Nanobody design against a hydrolase from [Eubacterium] brachy

The nanobody covered a patch of the [Eubacterium] brachy hydrolase where strands, a helix and several loops meet, mixing nonpolar side chains with charged ones. Every structure and binding outcome described here was computed, not measured.

Target sequence: MNEMKKLFNKKEIVAVSLDMQGSLMSAVHNGEFMKQRAIKFFKSLGVLDVPILVTQQYTKGLGMTDEDVKAAIKDFSYIDKTSFSCVKNSEFMQALKSTGRKRVVLTGMETHICVLQTAMDLLDEGYEVYIVEDCTSSRAKIDKKVAIERMFSEGVKVATYESILFECLGCAGSDEFKQISKIIK

Starting nanobody: QVQLQESGGGLVQPGGSLTLSCAASGYDFKIHWTGWFRQAPGKENEGVAAIFISGKTITYADSVKGRFTISRDNAKDTVYLRMNSLKPEDTAIYYCASYGPDRSDGRAKFYWGQGTQVTVSS

In silico complex, binder last:
């Protein structure tokens, strides 16, 4: 059953920037902290050539991904959705399947709504699902806390952005390590 | 107008080889992820192989690892799938696919080709 190694490998993961729109980001708990961690994460994933899928909830009404987050994502494009779960959006699922990746790393907002529902649906679809705890948030701290506890109890795994990056790097000294060290500082 | 045109399909014996190619036009191929899906009779579409923008990062379905090789030529806007050691289970319509920003508004789009039949039969 356990065909994959425990540590992250840059060739096995796909990341999701979930609804990181500026209007939502200004409303969530600790939004600036989350934003800065997400920026560093996405820039570093670009160095590692890890695919990033971007969703936006109801773009007409809620606007675009935060400009600094967008700038951190190489070759930015977005999928517009009105469903809370990304899995209910056929364009998202087509893009996800096209990556051939089975380890999905979730960031974004809100932890207890779109992130939770996406995580649950991805588990049902047979994916390994990880929440990047320091790159997700909700308007209320309690909603994030309870959502993460529920996701963990269902088999979703929890990590932080820097831990994922260092697992993918594996050692110091590479050109990728040098670039990512500069981004993280 | 976006076009993805597959070629190279056909009938081959088990253990044989084929190379599929897909010529893209009407969009900026260089900034799209591209790859191949297949659909066998009575089955859902499945991803076969993907090659990302840099050309260095590649993903294969478990069922084809070690047998299939994907590559891309950004100068010719073309993606290739070399298929070796073909099995009857590889019989399917193979579709070229592309994912990335739309030229007009930057919204992500998924483009599909028309498909090419690969039949592996003794």
């Amino acid at each position: 059953m356990n065909e994959m190694k425990k540590l992250f490998n840059k060739k096995e993961i796909v990341a999701v920037s979930l609804d990181m729109q500026g209007s939502l980001m200004s409303a969530v708990h600790n939004g600036e902290f989350m934003k800065q961690r997400a920026i560093k994460f996405f820039k570093s994933l670009g160095v590692l050539d890890v695919p990033i899928l971007v969703t936006q909830q109801y773009t007409k009404g809620l606007g675009m991904t935060d400009e600094d987050v967008k700038a951190a994502i190489k070759d930015f494009s977005y999928i517009d959705k009105t469903s809370f779960s990304c899995v209910k959006n056929s364009e998202f699922m087509q893009a996800l399947k096209s990556t051939g990746r089975k380890r999905v790393v979730l960031t974004g907002m809100e932890t207890h709504i779109c992130v939770l529902q996406t995580a649950m649906d991805l588990l049902d679809e047979g994916y390994e699902v990880y929440i990047v705890e320091d790159c997700t948030s909700s308007r209320a701290k309690i909603d994030k806390k309870v959502a993460i506890e529920r996701m963990f109890s269902e088999g979703v795994k929890v990590a932080t952005y820097e831990s994922i990056l260092f697992e993918c790097l594996g050692c110091a000294g590479s050109d990728e390590f040098k670039q990512i060290s500069k981004i993280i500082k | 107008q976006v076009q993805l045109q597959e070629s190279g399909g056909g009938l081959v014996q088990p253990g044989g080889s084929l190379t599929l190619s897909c010529a893209a036009s009407g969009y900026d191929f260089k900034i799209h992820w591209t790859g191949w899906f297949r659909q066998a009779p009575g089955k859902e579409n499945e991803g076969v192989a993907a090659i990302f923008i840099s050309g260095k990062t590649i993903t294969y379905a478990d069922s084809v690892k070690g047998r299939f090789t994907i590559s891309r030529d950004n100068a010719k806007d073309t993606v290739y799938l070399r298929m070796n050691s073909l099995k009857p289970e590889d019989t399917a319509i193979y579709y070229c696919a592309s994912y990335g920003p739309d030229r007009s508004d930057g919204r992500a789009k998924f483009y599909w080709g028309q498909g090419t039949q690969v039949t592996v039969s003794s």

Numbering is sequential along each chain, not by an antibody scheme, and residues are the binder's unless assigned to the target. Each trial made replacements in the parent sequence, meaning the best design up to that point.

Trial 1 made G106Q in CDR3, where glycine had only grazed target F76, S77 and Y78. Relative to the parent sequence, predicted binding improved, and the replacement was kept. Glutamine hydrogen-bonded to target K70, lay against target F76 and Y78, and formed a backbone-to-backbone hydrogen bond with the latter. Its length and polar tip probably let it use surface that glycine could not reach.

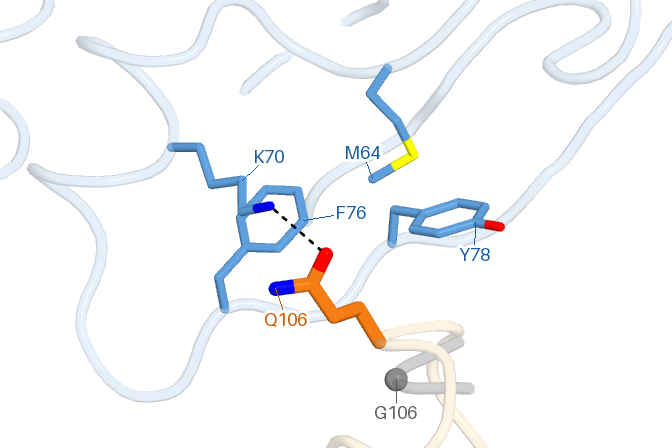
G106Q, with the old residue in gray, the new one in orange, and target M64, K70, F76 and Y78 in blue. Dashes in these pictures mark polar contacts in a single prediction; the description keeps to bonds found in a majority of the models.

Trial 2 made S54R in CDR2, where serine had hydrogen-bonded to target D49. The computed verdict on binding was unfavorable, and serine stayed. Arginine only skimmed target D49 and K74, while F52 lost contact with target R101. The longer side chain apparently gave up a hydrogen bond without finding a firm partner.

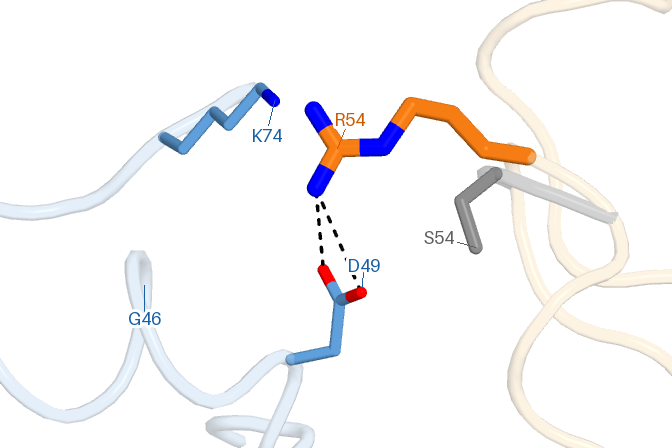
S54R beside target G46, D49 and K74.

Trial 3 was G55S+F110V. G55 in CDR2 had no lasting contact, while F110 in CDR3 rested on target helix residues Q94, A95 and S98. Taking on this pair was predicted to cost binding, so it was dropped. S55 found no partner, and valine no longer reached target S98, suggesting that the helix was less well covered.

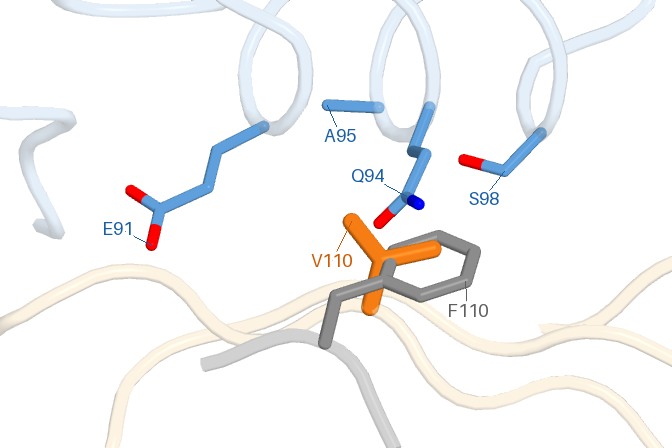
F110V beside target E91, Q94, A95 and S98.

Trial 4 was T57D+F110V. T57 in CDR2 had hydrogen-bonded to target D49, and F110 lay on the same helix. The variant was modelled as destabilizing for binding and was set aside. D57 formed a salt bridge with target R101, and framework W112 gained a hydrogen bond to target Q94. However, valine touched only target Q94, and S54 lost its bond to target D49. These losses may have outweighed the gains.

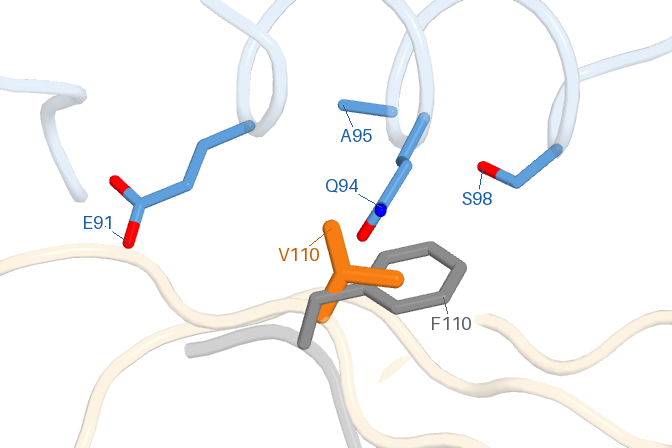
F110V with target E91, Q94, A95 and S98.

Trial 5 combined S54R+P101K+F110V. S54 had bonded to target D49, P101 in CDR3 had leaned on target S77, and F110 had covered the helix. The main finding was a stronger predicted interaction, and all three replacements entered the parent sequence. R54 formed a salt bridge with target D75, K101 hydrogen-bonded to the backbone of target F76, and V110 touched target Q94. In CDR1, K30 gained a salt bridge to target D75 and H32 bonded to that residue's backbone, although some CDR2 contacts disappeared. Since S54R alone had fared worse, the benefit probably depended on a joint rearrangement around this acidic loop residue.

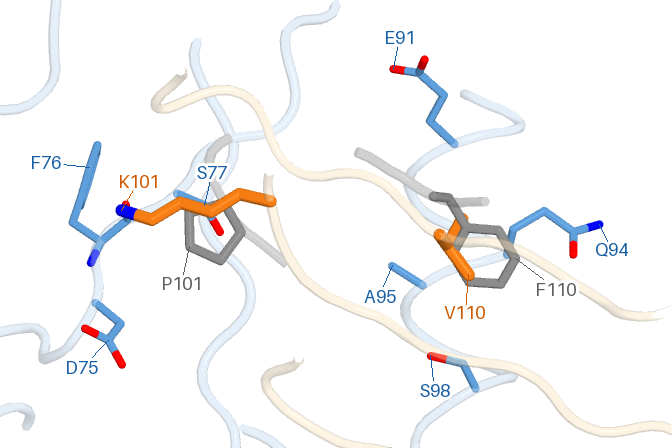
F110V and P101K with target D75, F76, S77, E91, Q94, A95 and S98.

Trial 6 made Y99F+R107M in CDR3. Y99 had sat against target L53 and A95, and R107 against target Y78. The variant was expected to bind far more weakly than the parent sequence and was discarded. Both new side chains kept those contacts, and F99 added target I79. Elsewhere, hydrogen bonds from H32, W33 and T57 to the target vanished, so a shift across the interface may have been responsible.

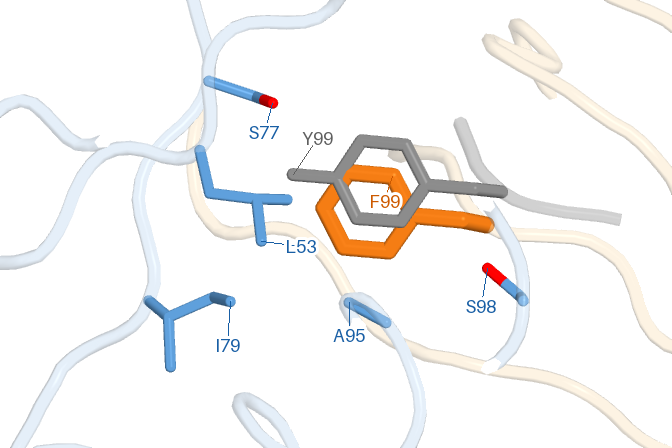
Y99F beside target L53, S77, I79, A95 and S98.

Trial 7 was T59I+Y99F. T59 in CDR2 had touched target K11, and Y99 target L53 and A95. Against the parent sequence, computed binding deteriorated sharply, and neither replacement was kept. Isoleucine moved to target G100 and R101, and phenylalanine again added target I79. These contacts did not explain so large a loss. Two poor results sharing Y99F hinted that the tyrosine hydroxyl mattered, though neither isolated it.

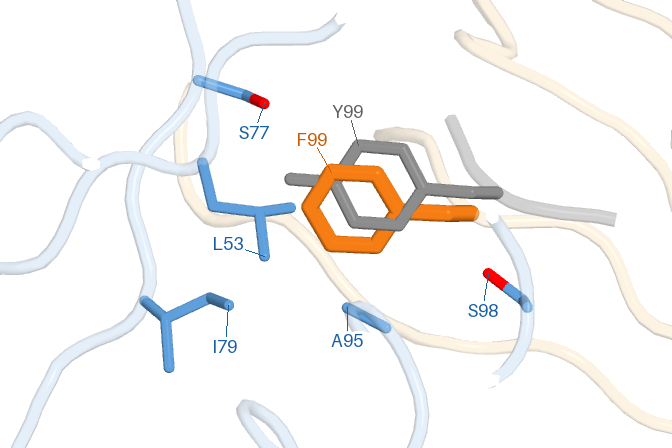
Y99F with target L53, S77, I79, A95 and S98.

Trial 8 was W33F+R54T. W33 in CDR1 had nestled against target P51, L53 and T99 and hydrogen-bonded to target S98, while R54 paired with target D75. The predicted verdict was strongly unfavorable, and the parent sequence stood. The variant could not be placed reliably on the target. Losing both the broad, hydrogen-bonding indole ring and a salt bridge plausibly removed too much support.

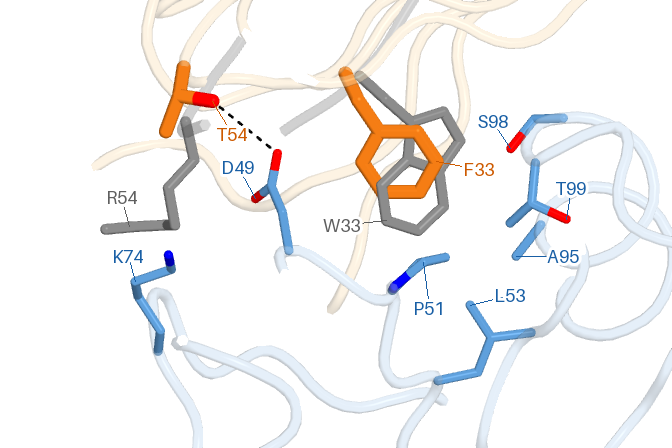
W33F and R54T with target D49, P51, L53, K74, A95, S98 and T99.

Trial 9 was H32L+G55S. H32 had touched target D75 and bonded to its backbone, while G55 brushed target D49. Adopting the pair brought a predicted improvement in binding, and it was carried forward. Leucine stayed against target D75 without the hydrogen bond, and serine settled against target D49. F52 regained target T99 and W112 met target Q94, although W33 and T57 each lost a hydrogen bond. A closer overall fit may have compensated.

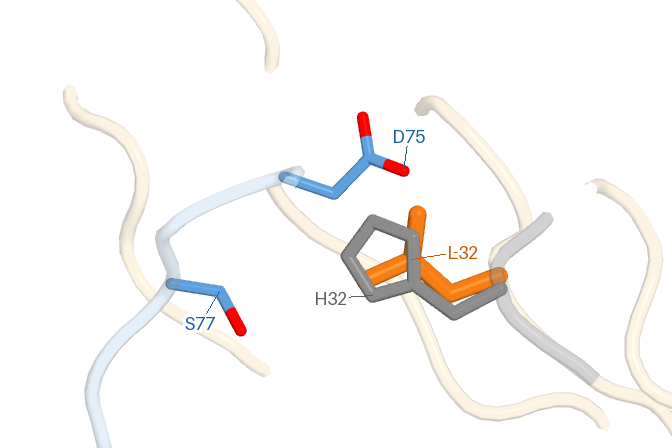
H32L beside target D75 and S77.

Trial 10 combined F52M+Y99K+D105S. F52 in CDR2 had covered target P51, T99 and R101. Y99 lay on target L53 and A95 and by now hydrogen-bonded to target S77, while D105 in CDR3 grazed target Y78. The combination was computed to be severely destabilizing for binding and was dropped. No dependable binding arrangement emerged. Removing two aromatic rings and putting a charge beside nonpolar residues were likely causes.

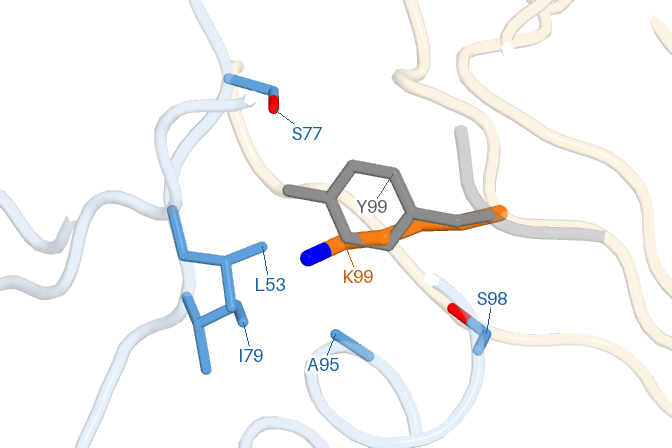
Y99K, laid onto the earlier design's pose, with target L53, S77, I79, A95 and S98.

Trial 11 was S55N+Y99N. S55 had rested on target D49, and Y99 had engaged target L53, S77 and A95. The point to note was a greatly weakened predicted interaction, so the parent sequence remained. The binder's position was again uncertain. Asparagine was probably too short and polar to stand in for tyrosine, though S55N may also have contributed.

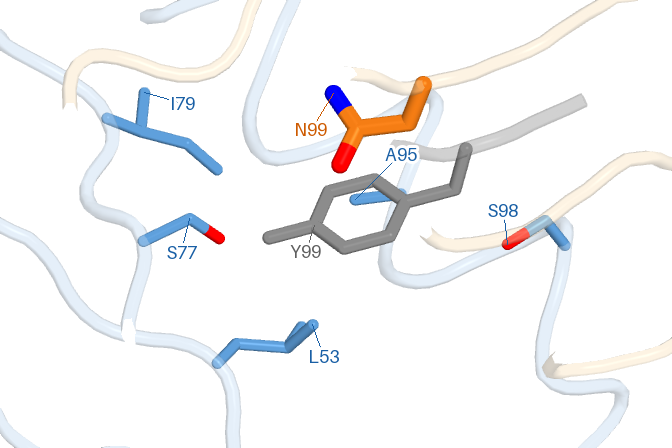
Y99N beside target L53, S77, I79, A95 and S98.

Trial 12 was R54L+K109G. R54 had formed salt bridges with target D49 and D75, despite lying near positively charged target K74, and K109 in CDR3 had only just reached target E91. Much weaker binding than the parent sequence's was expected, and the pair was discarded. The model gave no trustworthy placement. Leucine could not preserve the salt bridges, and glycine may have loosened CDR3.

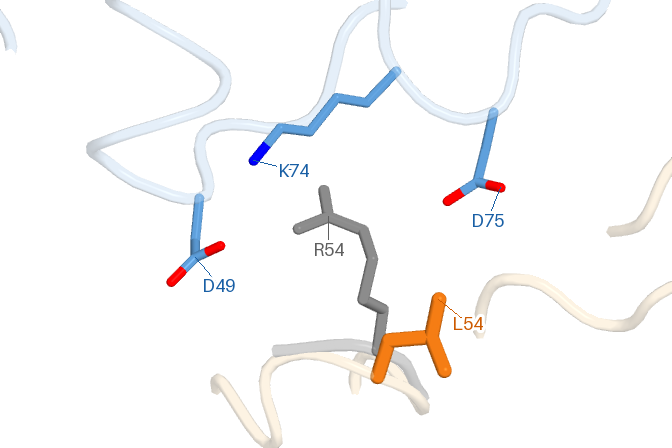
R54L beside target D49, K74 and D75.

Trial 13 was T57D+D102N. T57 by then only skimmed target D49 and R101, and D102 in CDR3 had no stable contact. Relative to the parent sequence, modelled binding improved, and both replacements were kept. D57 formed salt bridges with target K11 and R101, while N102 remained unengaged. Unlike in trial 4, aspartate displaced no hydrogen bond and found a second basic partner, which may explain the different outcome.

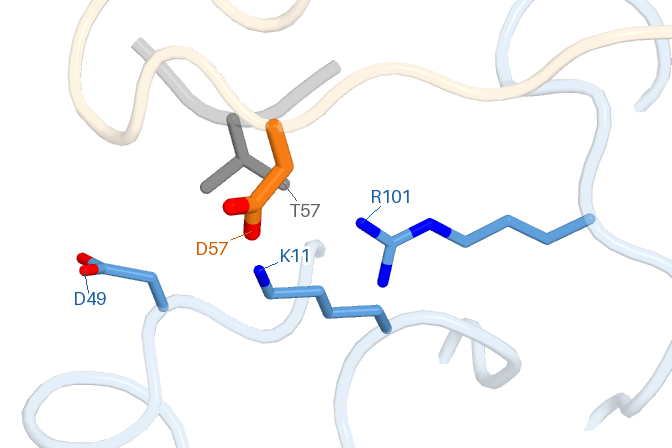
T57D beside target K11, D49 and R101.

Trial 14 was W33I+K109D. W33 had spanned target P51, L53, S98 and T99, and K109 lay at the fringe of target E91. The computed verdict was unfavorable, and the pair was set aside. Isoleucine retained only target T99 and lost the hydrogen bond to target S98, while D109 sat near the likewise negative target E91. Reduced coverage and repulsion could both have hurt.

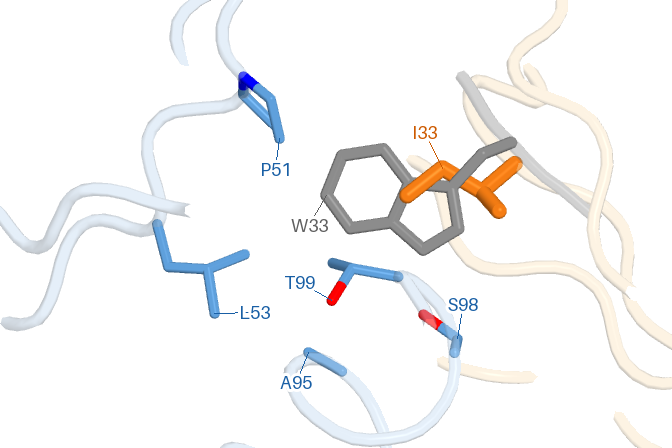
W33I beside target P51, L53, A95, S98 and T99.

Trial 15 was D28G+D105T. D28 in CDR1 had no persistent contact, and D105 brushed target Y78. Taking on these replacements improved predicted binding, and both were kept. Neither position gained a contact, although Y99 picked up target I79 and K101 left target D75. The contacts offered no clear explanation, but less negative charge may have suited the acidic parts of the site.

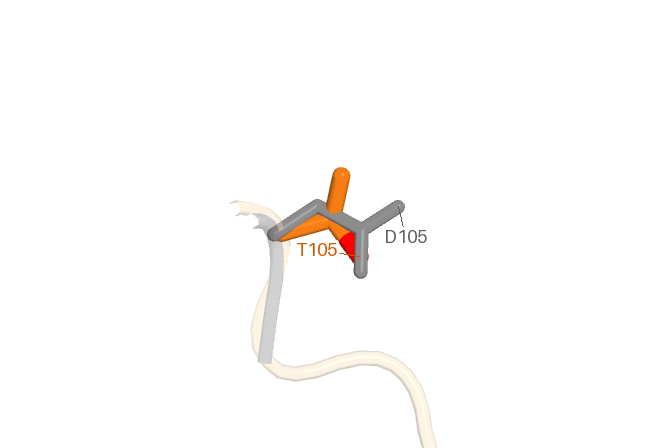
D105T, with no target residue close enough to be drawn.

The best design came from trial 15 and carried D28G+H32L+S54R+G55S+T57D+P101K+D102N+D105T+G106Q+F110V. It was predicted to bind far better than the starting nanobody, with a confidently modelled interface.

Final sequence: QVQLQESGGGLVQPGGSLTLSCAASGYGFKILWTGWFRQAPGKENEGVAAIFIRSKDITYADSVKGRFTISRDNAKDTVYLRMNSLKPEDTAIYYCASYGKNRSTQRAKVYWGQGTQVTVSS

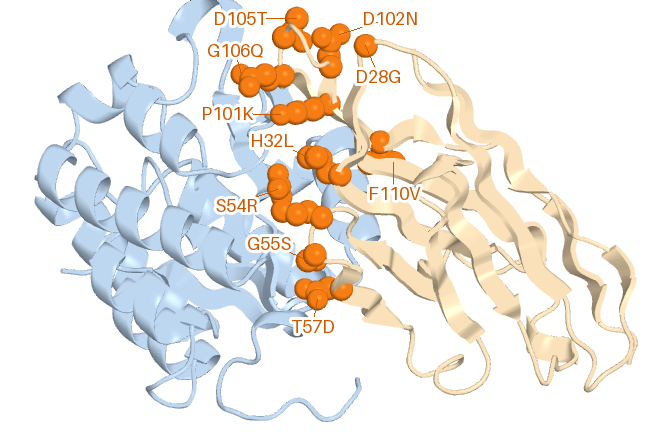
The whole final complex, with the target in pale blue, the binder in pale orange and the side chains that differ from the start as orange spheres.

Overall, the predictions favored an aromatic center of W33, F52 and Y99 over target P51, L53, I79, A95 and T99, with tryptophan and tyrosine also supplying hydrogen bonds. Around it they favored matched charges: basic K30 and R54 toward target D75, and acidic D57 toward target K11 and R101. In CDR3, long polar side chains at 101 and 106 reached the backbone of target F76 and the side chain of target K70, while Q106 and A108 paired with the backbone of target Y78. The predictions argued against variants that shrank the central aromatics, removed the Y99 hydroxyl, stripped R54 of its charge once paired, or placed an acid near target E91, although these changes were only tried in combination. S54R, G55S, T57D and F110V each appeared in both gains and losses, so their predicted value seemed to depend on the rest of the sequence.